# Side chains at the interface of a minibinder and an NlpC/P60 protein

The target was an NlpC/P60 family protein from Burkholderiaceae. Its binding site brought together loops, strands and helices, with aromatic side chains lying among polar and charged ones. The binder was a helical miniprotein of 87 residues.

Target sequence: MNDRIVTRKQFVAEARTWMDTPFKMQGRLKGVGVDCAGLIIETARVLGLTEFDYTAYRRPKGDMMREFADDLMDPIRADEADAADVMLFRWGNHSTHIALLTGPRSVIHAHAPNRKVVEHDLSDDMLRFLERAYHIRGIV

Starting binder sequence: SSEEVRRYAELAVRYVRQGRPVTEVKAATKRAVSLAERGLADIEELLEAEEILEEALDDDDYEELWEYGFAIAMAKLRIEDVRKALQ

In silico complex, binder last:
């Protein structure tokens, strides 16, 4: 059990320091590359909420994304999700995406079209693909 | 008219496989959806278009380029909505 406590505002603030980091599958390096799960993992790691290394997370496929999320976070109702909570989206068996909420209807995530971390409003269209919402352990 | 919804679904998938700009993929998907929503395809063609788009979504590489996957998935969802309204 991780005893460190982090506020929702602290978590979002740290995630925002990754803005403009290029998108790269399995990337974990600020300024070089980060993927959707990597943004959340590295933010949590910097704030002391989890211990992990690059070799422990080496297959970011859709099934692995769901297993990662279920193993490290607590599921919550989508209508309870707020800043610093996490949403997992699925649009195919192997096609998933994970994004960090910065508010009830806004996200920060590694965004492929801009090839970087961006923050924007969460559209109703994107929500149609919501598979599960999560609370990250240690965030208050 | 005949097979245009299916043809634009195929074009969108071809554009993904060619690594074309996502804006071109979105344009092809929007055309397929527009034709479907205007009632220009029967149920069989809509099912064929859905299958084309679904097969593309099973490719592992979409996780790396999620915006392509999202564009393809939105098109499939909209075409499915049209088909279900006819059934």

Each trial made one edit to the incumbent, the best design so far, and was compared with it. All structures and outcomes here reflect a prediction model's view of the interface, and none was measured in a lab.

## Trial 1: M74I

Met74, on the binder's fourth helix, rested against the target's Asp125 and Phe129. With isoleucine there, the design ranked about the same, and the start remained the incumbent. Ile74 touched the same residues, suggesting that either hydrophobic shape could cover this patch.

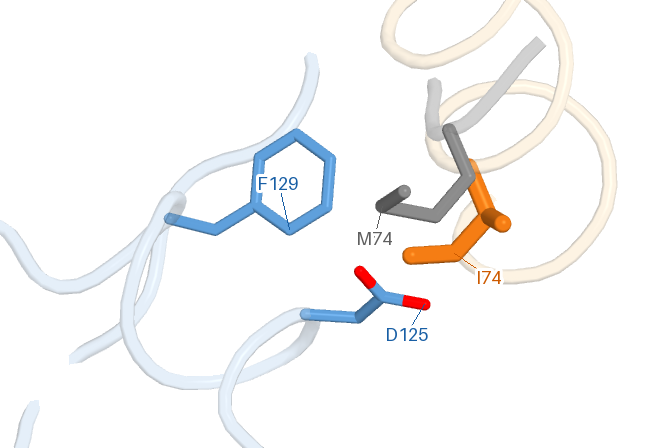
M74I, with the old side chain in gray, the new one in orange and the target's Asp125 and Phe129 in blue. Here and below, any dashes link polar atoms that lie close in one sampled model; the text follows the consensus of the predictions, so the two can differ.

## Trial 2: F70Q

One helical turn earlier, the binder's Phe70 lay against a hydrophobic cluster on the target: Trp91, Met126 and Phe129. Changing it to glutamine increased predicted affinity, and the edit was kept.

Gln70 still touched Trp91 and made a hydrogen bond to the target's His111. The pose shifted, so that the binder's Trp66 traded His111 for the target's Met25, and its Met74 reached Met126. An amide can offer histidine a polar partner where a phenyl ring cannot, which may explain the gain, although the new pose could also have contributed.

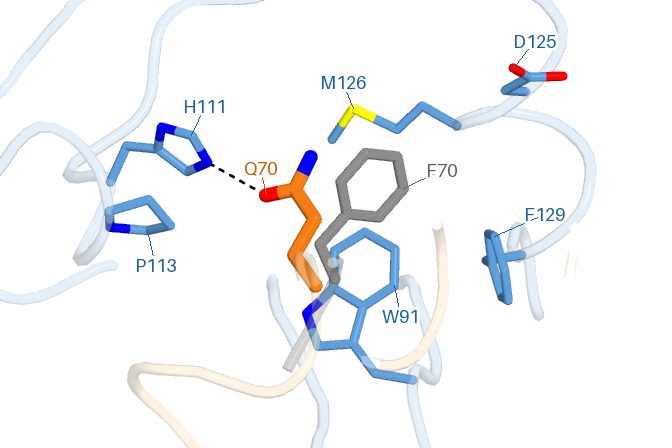
F70Q among target residues including Trp91, His111, Met126 and Phe129.

## Trial 3: L57F

Leu57, on the binder's third helix, only grazed the target loop running from Trp91 to His94. The phenylalanine variant ranked far lower and was dropped. It could not be placed on the target with confidence, leaving no contacts to interpret. Possibly the rigid ring did not fit beside the loop.

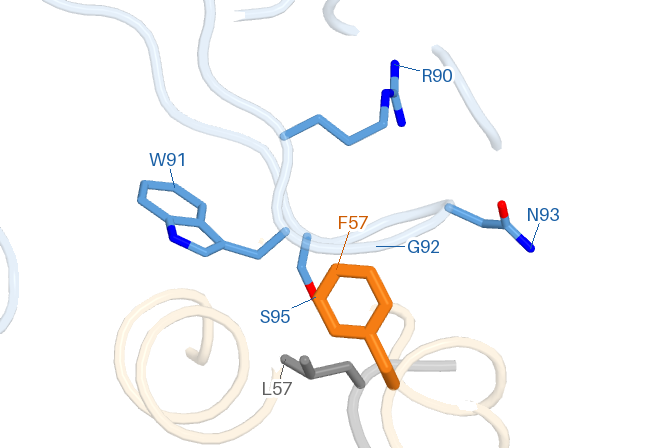
L57F beside the target's Arg90, Trp91, Gly92, Asn93 and Ser95.

## Trial 4: Y62L

The binder's Tyr62, early in helix 4, had no consistent partner on the target. With leucine in its place, the design was predicted to bind better and became the incumbent.

Leu62 merely brushed the target's Arg59. Farther away, the binder's Asp81 no longer sat close to the target's Asp125, another negative charge. The local contacts did not explain the gain, but removing the bulky ring may have let the helix settle more comfortably.

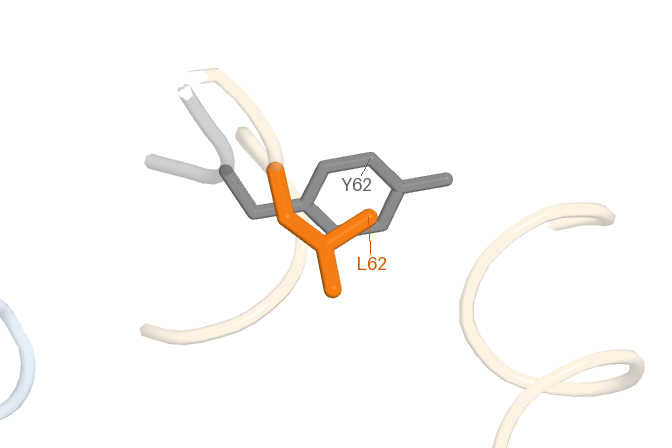
Y62L, with no target residue near enough to be drawn.

## Trial 5: D60M

Asp60, in the binder loop before helix 4, leaned on the target's His94 and used its backbone to hydrogen-bond to the target's Lys61. Methionine at this position ranked higher and was carried forward.

Met60 hardly touched either residue, and the pose shifted again. The binder's Val22, Leu62 and Glu63 now met the target's Pro113, Thr96 and Met25, respectively, while its Trp66 left the target's Arg59 and Ala112. The benefit was probably indirect, with a looser loop attachment allowing a better fit elsewhere.

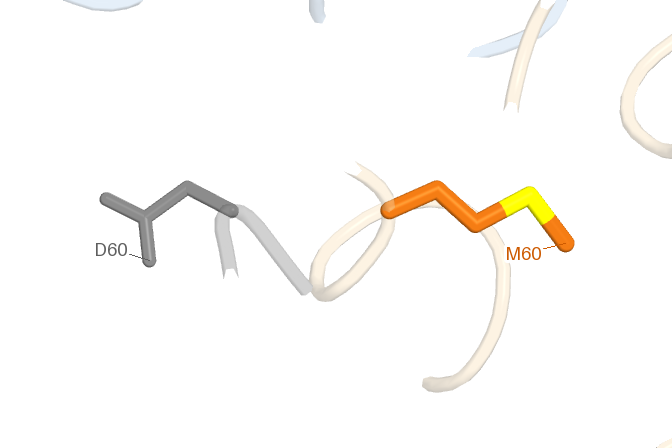
D60M, with the old binder laid onto the new pose and no target residue close enough to draw.

## Trial 6: W66Y

The binder's Trp66, on helix 4, was nestled among the target's Phe23, Met25, Asp35, Cys36, Tyr57, Met65 and Thr96, and hydrogen-bonded to the backbone of Thr96. Predicted affinity decreased when it became tyrosine, so tryptophan stayed.

Tyr66 lost the hydrogen bond and the contacts with Asp35, Tyr57 and Met65, and the binder's Leu62 came away from Thr96. The smaller ring apparently could neither fill this pocket nor put a donor where the indole NH had been.

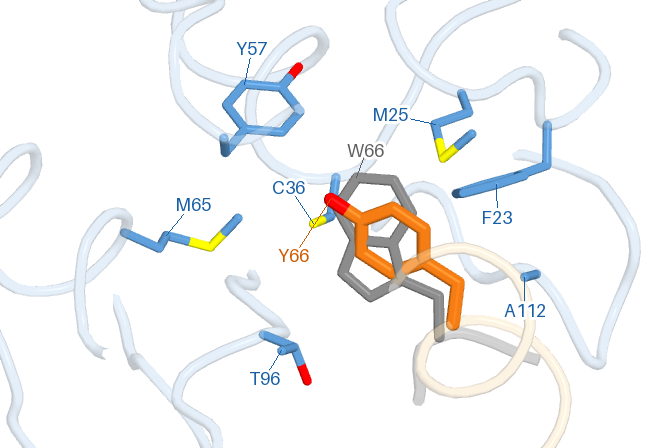
W66Y surrounded by target residues including Phe23, Met25, Cys36, Tyr57, Met65 and Thr96.

## Trial 7: M60S

Serine was tried in place of the binder's Met60, the loop residue that skimmed the target's Lys61 and His94. The variant was predicted to bind far worse, and the incumbent stood.

Ser60 restored the backbone hydrogen bond to Lys61 and the packing against His94, while the contacts that binder residues Val22, Leu62 and Glu63 had gained with methionine disappeared. Serine and aspartate, both short and polar, seemed to favor a local attachment that came at the expense of the wider interface.

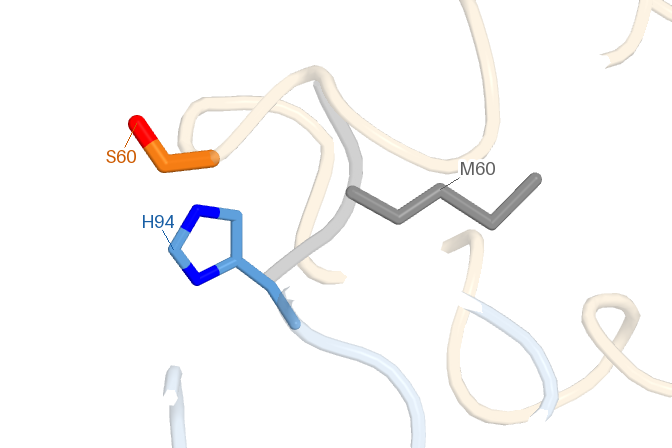
M60S near the target's His94, with the old binder laid onto the new pose.

## Trial 8: L62G

In the incumbent's pose, the binder's Leu62 sat against the target's Tyr57, Met64 and Thr96. Cutting it back to glycine left predicted affinity essentially unchanged, and leucine was retained.

Gly62 made only glancing contact with the target's Pro60 and Lys61, and the backbone of the binder's Leu57 gained a hydrogen bond to the target's His94. That bond may have offset the lost packing. Alternatively, the earlier gain at this position owed more to removing tyrosine than to adding leucine.

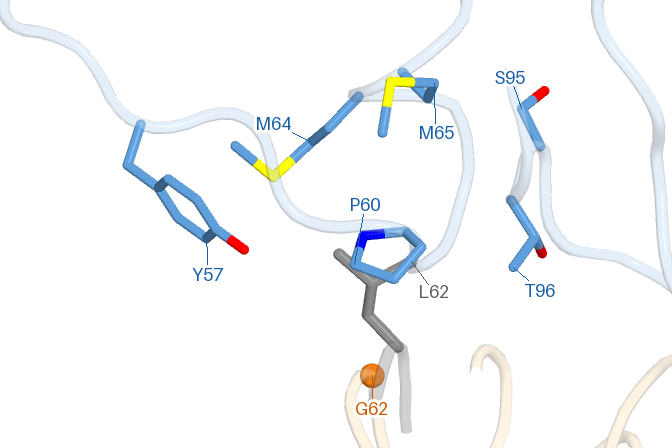
L62G with target residues including Tyr57, Pro60, Met64 and Thr96.

## Trial 9: V22F

Val22, on the binder's second helix, touched the target's Pro113. A phenylalanine here ranked level with the incumbent and was not adopted. Phe22 also met only Pro113, so its extra surface apparently found little more to cover.

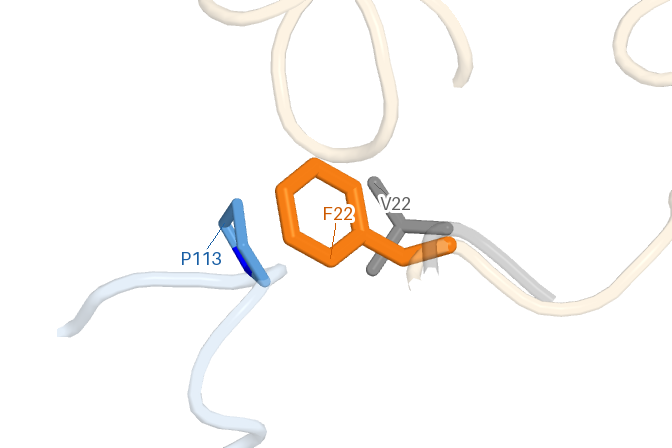
V22F next to the target's Pro113.

## Trial 10: D58E

The binder's Asp58, on helix 3, formed a hydrogen bond with the target's Asn93. Lengthening it to glutamate made no real difference to the ranking, and aspartate stayed. Glu58 kept only a faint contact with Asn93, which suggested that the bond was worth little, as is common where water can compete.

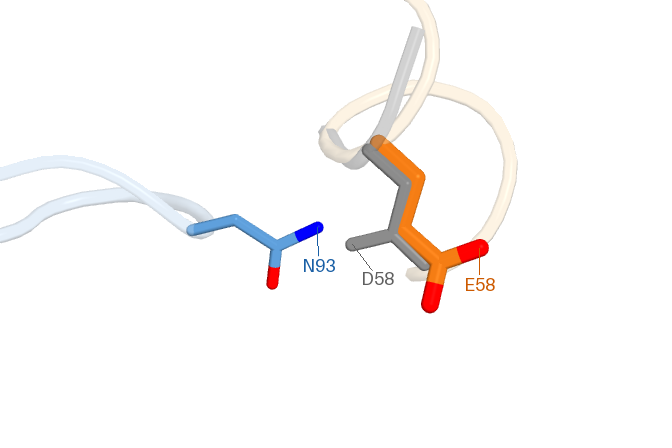
D58E beside the target's Asn93.

## Trial 11: V22I

This edit turned the binder's Val22, still against the target's Pro113, into isoleucine. The two designs were predicted to bind about equally well, so valine remained. Ile22 preserved the contact, and the proline seemed indifferent to the size of the hydrophobic partners tried.

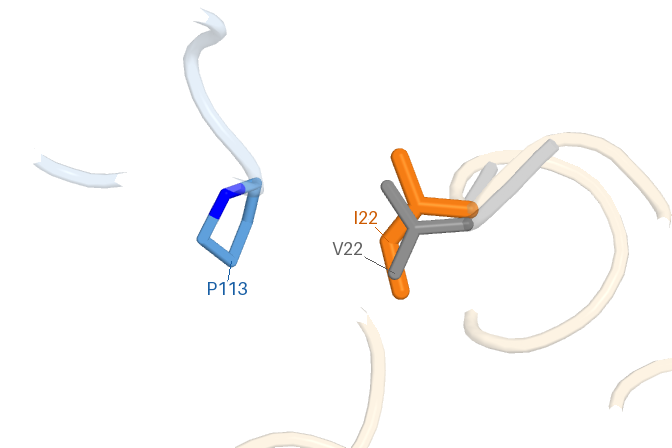
V22I alongside the target's Pro113.

## Trial 12: G69W

Gly69, on the binder's helix 4, lay just within reach of the target's Trp91. Substituting tryptophan sharply decreased predicted affinity, and the edit was discarded. No reliable pose emerged. Glycine's lack of a side chain may have been what let the helix pass so close to Trp91.

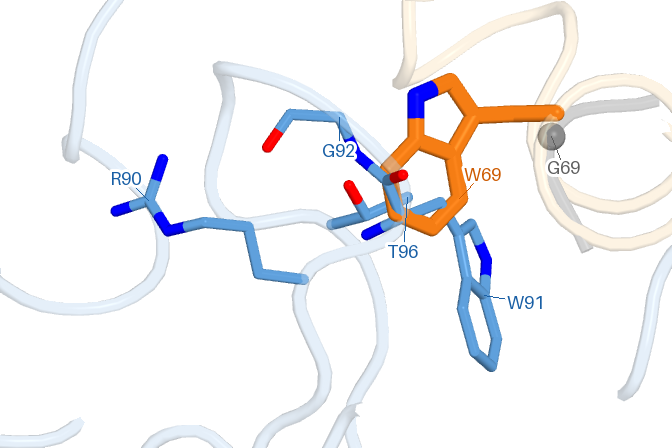
G69W laid onto the earlier design's pose, with the target's Arg90, Trp91, Gly92 and Thr96.

## Trial 13: E54Y

The binder's Glu54, on helix 3, made no lasting contact with the target. Its tyrosine variant earned a similar rank and did not displace the incumbent. Tyr54 packed against the target's Asn93 and hydrogen-bonded to it, while the binder's Met74 lost the target's Met126. These changes may have cancelled, or contact with Asn93 may again have counted for little.

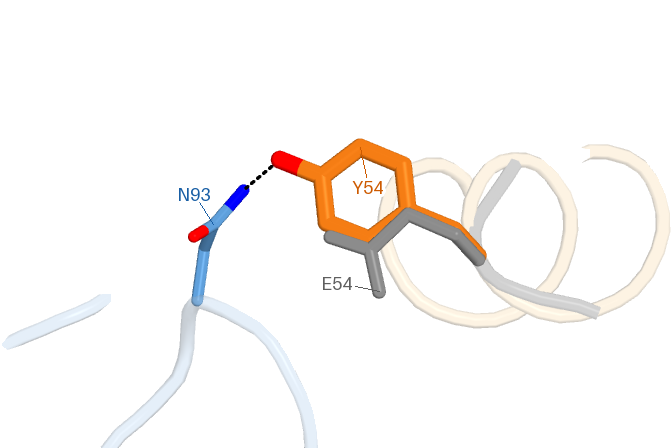
E54Y near the target's Asn93.

## Trial 14: G69R

Arginine, long, flexible and charged, replaced the binder's Gly69 at the edge of the target's Trp91. This design ranked far below the incumbent, which kept its glycine. The variant's placement was too uncertain to give contacts. Since two chemically different large residues had fared alike, lack of room was the likeliest cause.

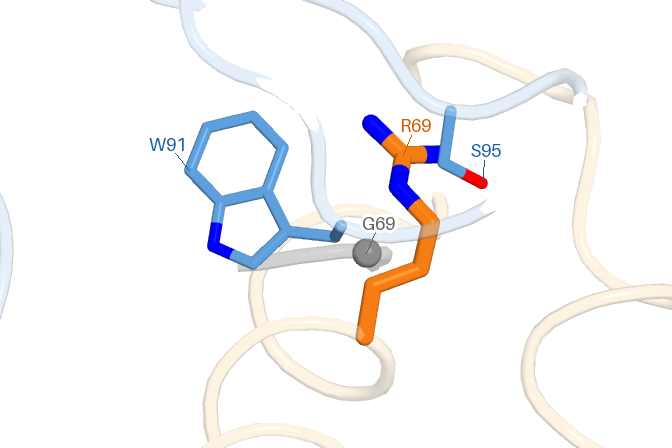
G69R with the target's Trp91 and Ser95.

## Trial 15: Q70V

The binder's Gln70 lay against the target's Trp91 and hydrogen-bonded to its His111. With valine instead, the design was predicted to bind much worse and was set aside.

Val70 still touched Trp91 but could not make the hydrogen bond. The binder's Val22 and Met74 lost the target's Pro113 and Met126, respectively, although the backbone of its Leu65 gained a hydrogen bond to Trp91. Glutamine had now outranked both a large and a small hydrophobic residue, pointing to the value of a polar group that could reach His111.

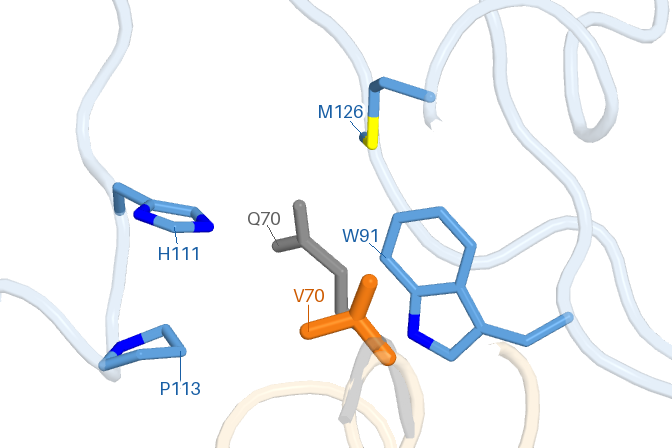
Q70V among the target's Trp91, His111, Pro113 and Met126.

## Trial 16: L57M

The binder's Leu57 by now rested on the target's Trp91. Predicted affinity held steady when it became methionine, and leucine was kept.

Met57 touched both Trp91 and the neighboring Gly92. The binder's Leu65 swapped the target's Thr96 for Trp91, and its Met74 lost the target's Met126. A flexible aliphatic chain could presumably adapt to a space that had not suited phenylalanine.

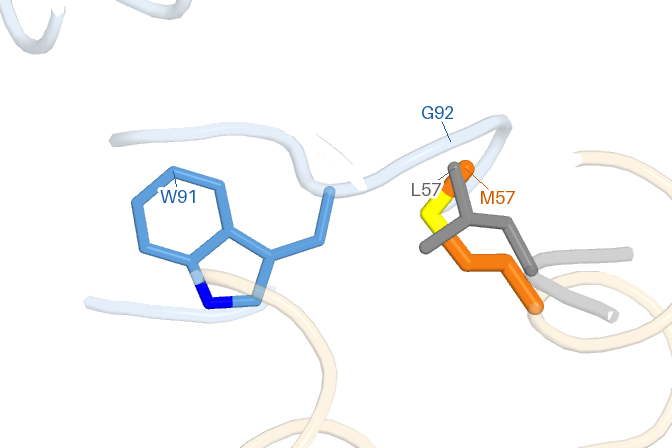
L57M beside the target's Trp91 and Gly92.

## Trial 17: E63Q

Glu63, on the binder's helix 4, lay along the target's Met25. Its neutral counterpart, glutamine, ranked about the same, leaving the incumbent in place. Gln63 kept the contact, which probably depended on the side chain's carbon atoms more than its charge.

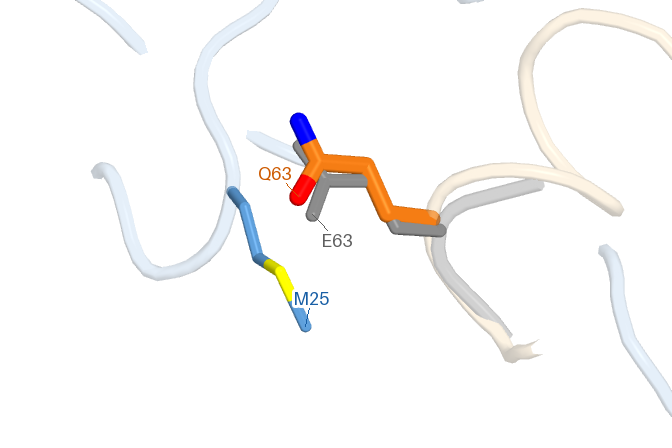
E63Q next to the target's Met25.

## The final design

The best design carried F70Q/Y62L/D60M. It ranked far higher than the start, and its interface was predicted with confidence.

Final binder sequence: SSEEVRRYAELAVRYVRQGRPVTEVKAATKRAVSLAERGLADIEELLEAEEILEEALDDMDLEELWEYGQAIAMAKLRIEDVRKALQ

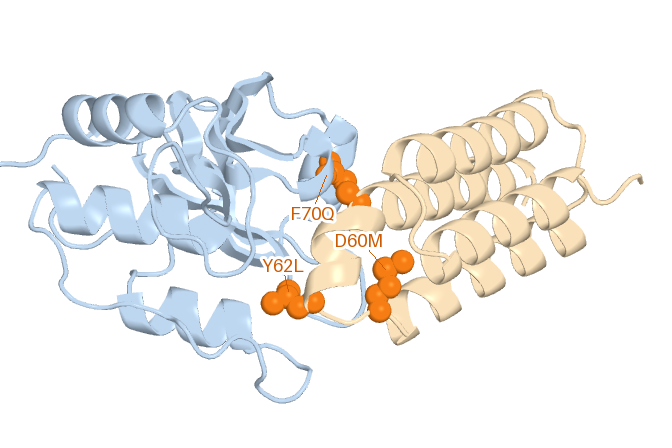
The whole final complex, with the target in pale blue, the binder in pale orange and side chains that differ from the start as orange spheres.

## What this target wants from a binder

The predictions favored an interface carried by the binder's helix 4. Position 66 did better with tryptophan than tyrosine, filling the pocket around the target's Phe23, Tyr57 and Met65 and bonding to the Thr96 backbone. Position 70 preferred glutamine, which could both lie against the target's Trp91 and hydrogen-bond to His111. Between them, glycine at 69 appeared to leave room for Trp91.

Farther along, the binder's Ala73, Met74 and Leu77 covered the target surface around Met126 and Phe129. Its Glu67 and Asp81 formed salt bridges with the target's Arg115 and Arg128, respectively. Of these positions only 74 was varied, so the importance of the others remained untested.

Around that core, the predictions favored methionine at binder position 60, leucine or methionine at 57, and leucine or even glycine over tyrosine at 62. The edits tried at 22, 54, 58, 63 and 74 changed little. The choices to avoid, by these predictions, were large side chains at 69, phenylalanine at 57, short polar residues at 60, a smaller ring at 66 and purely hydrophobic residues at 70.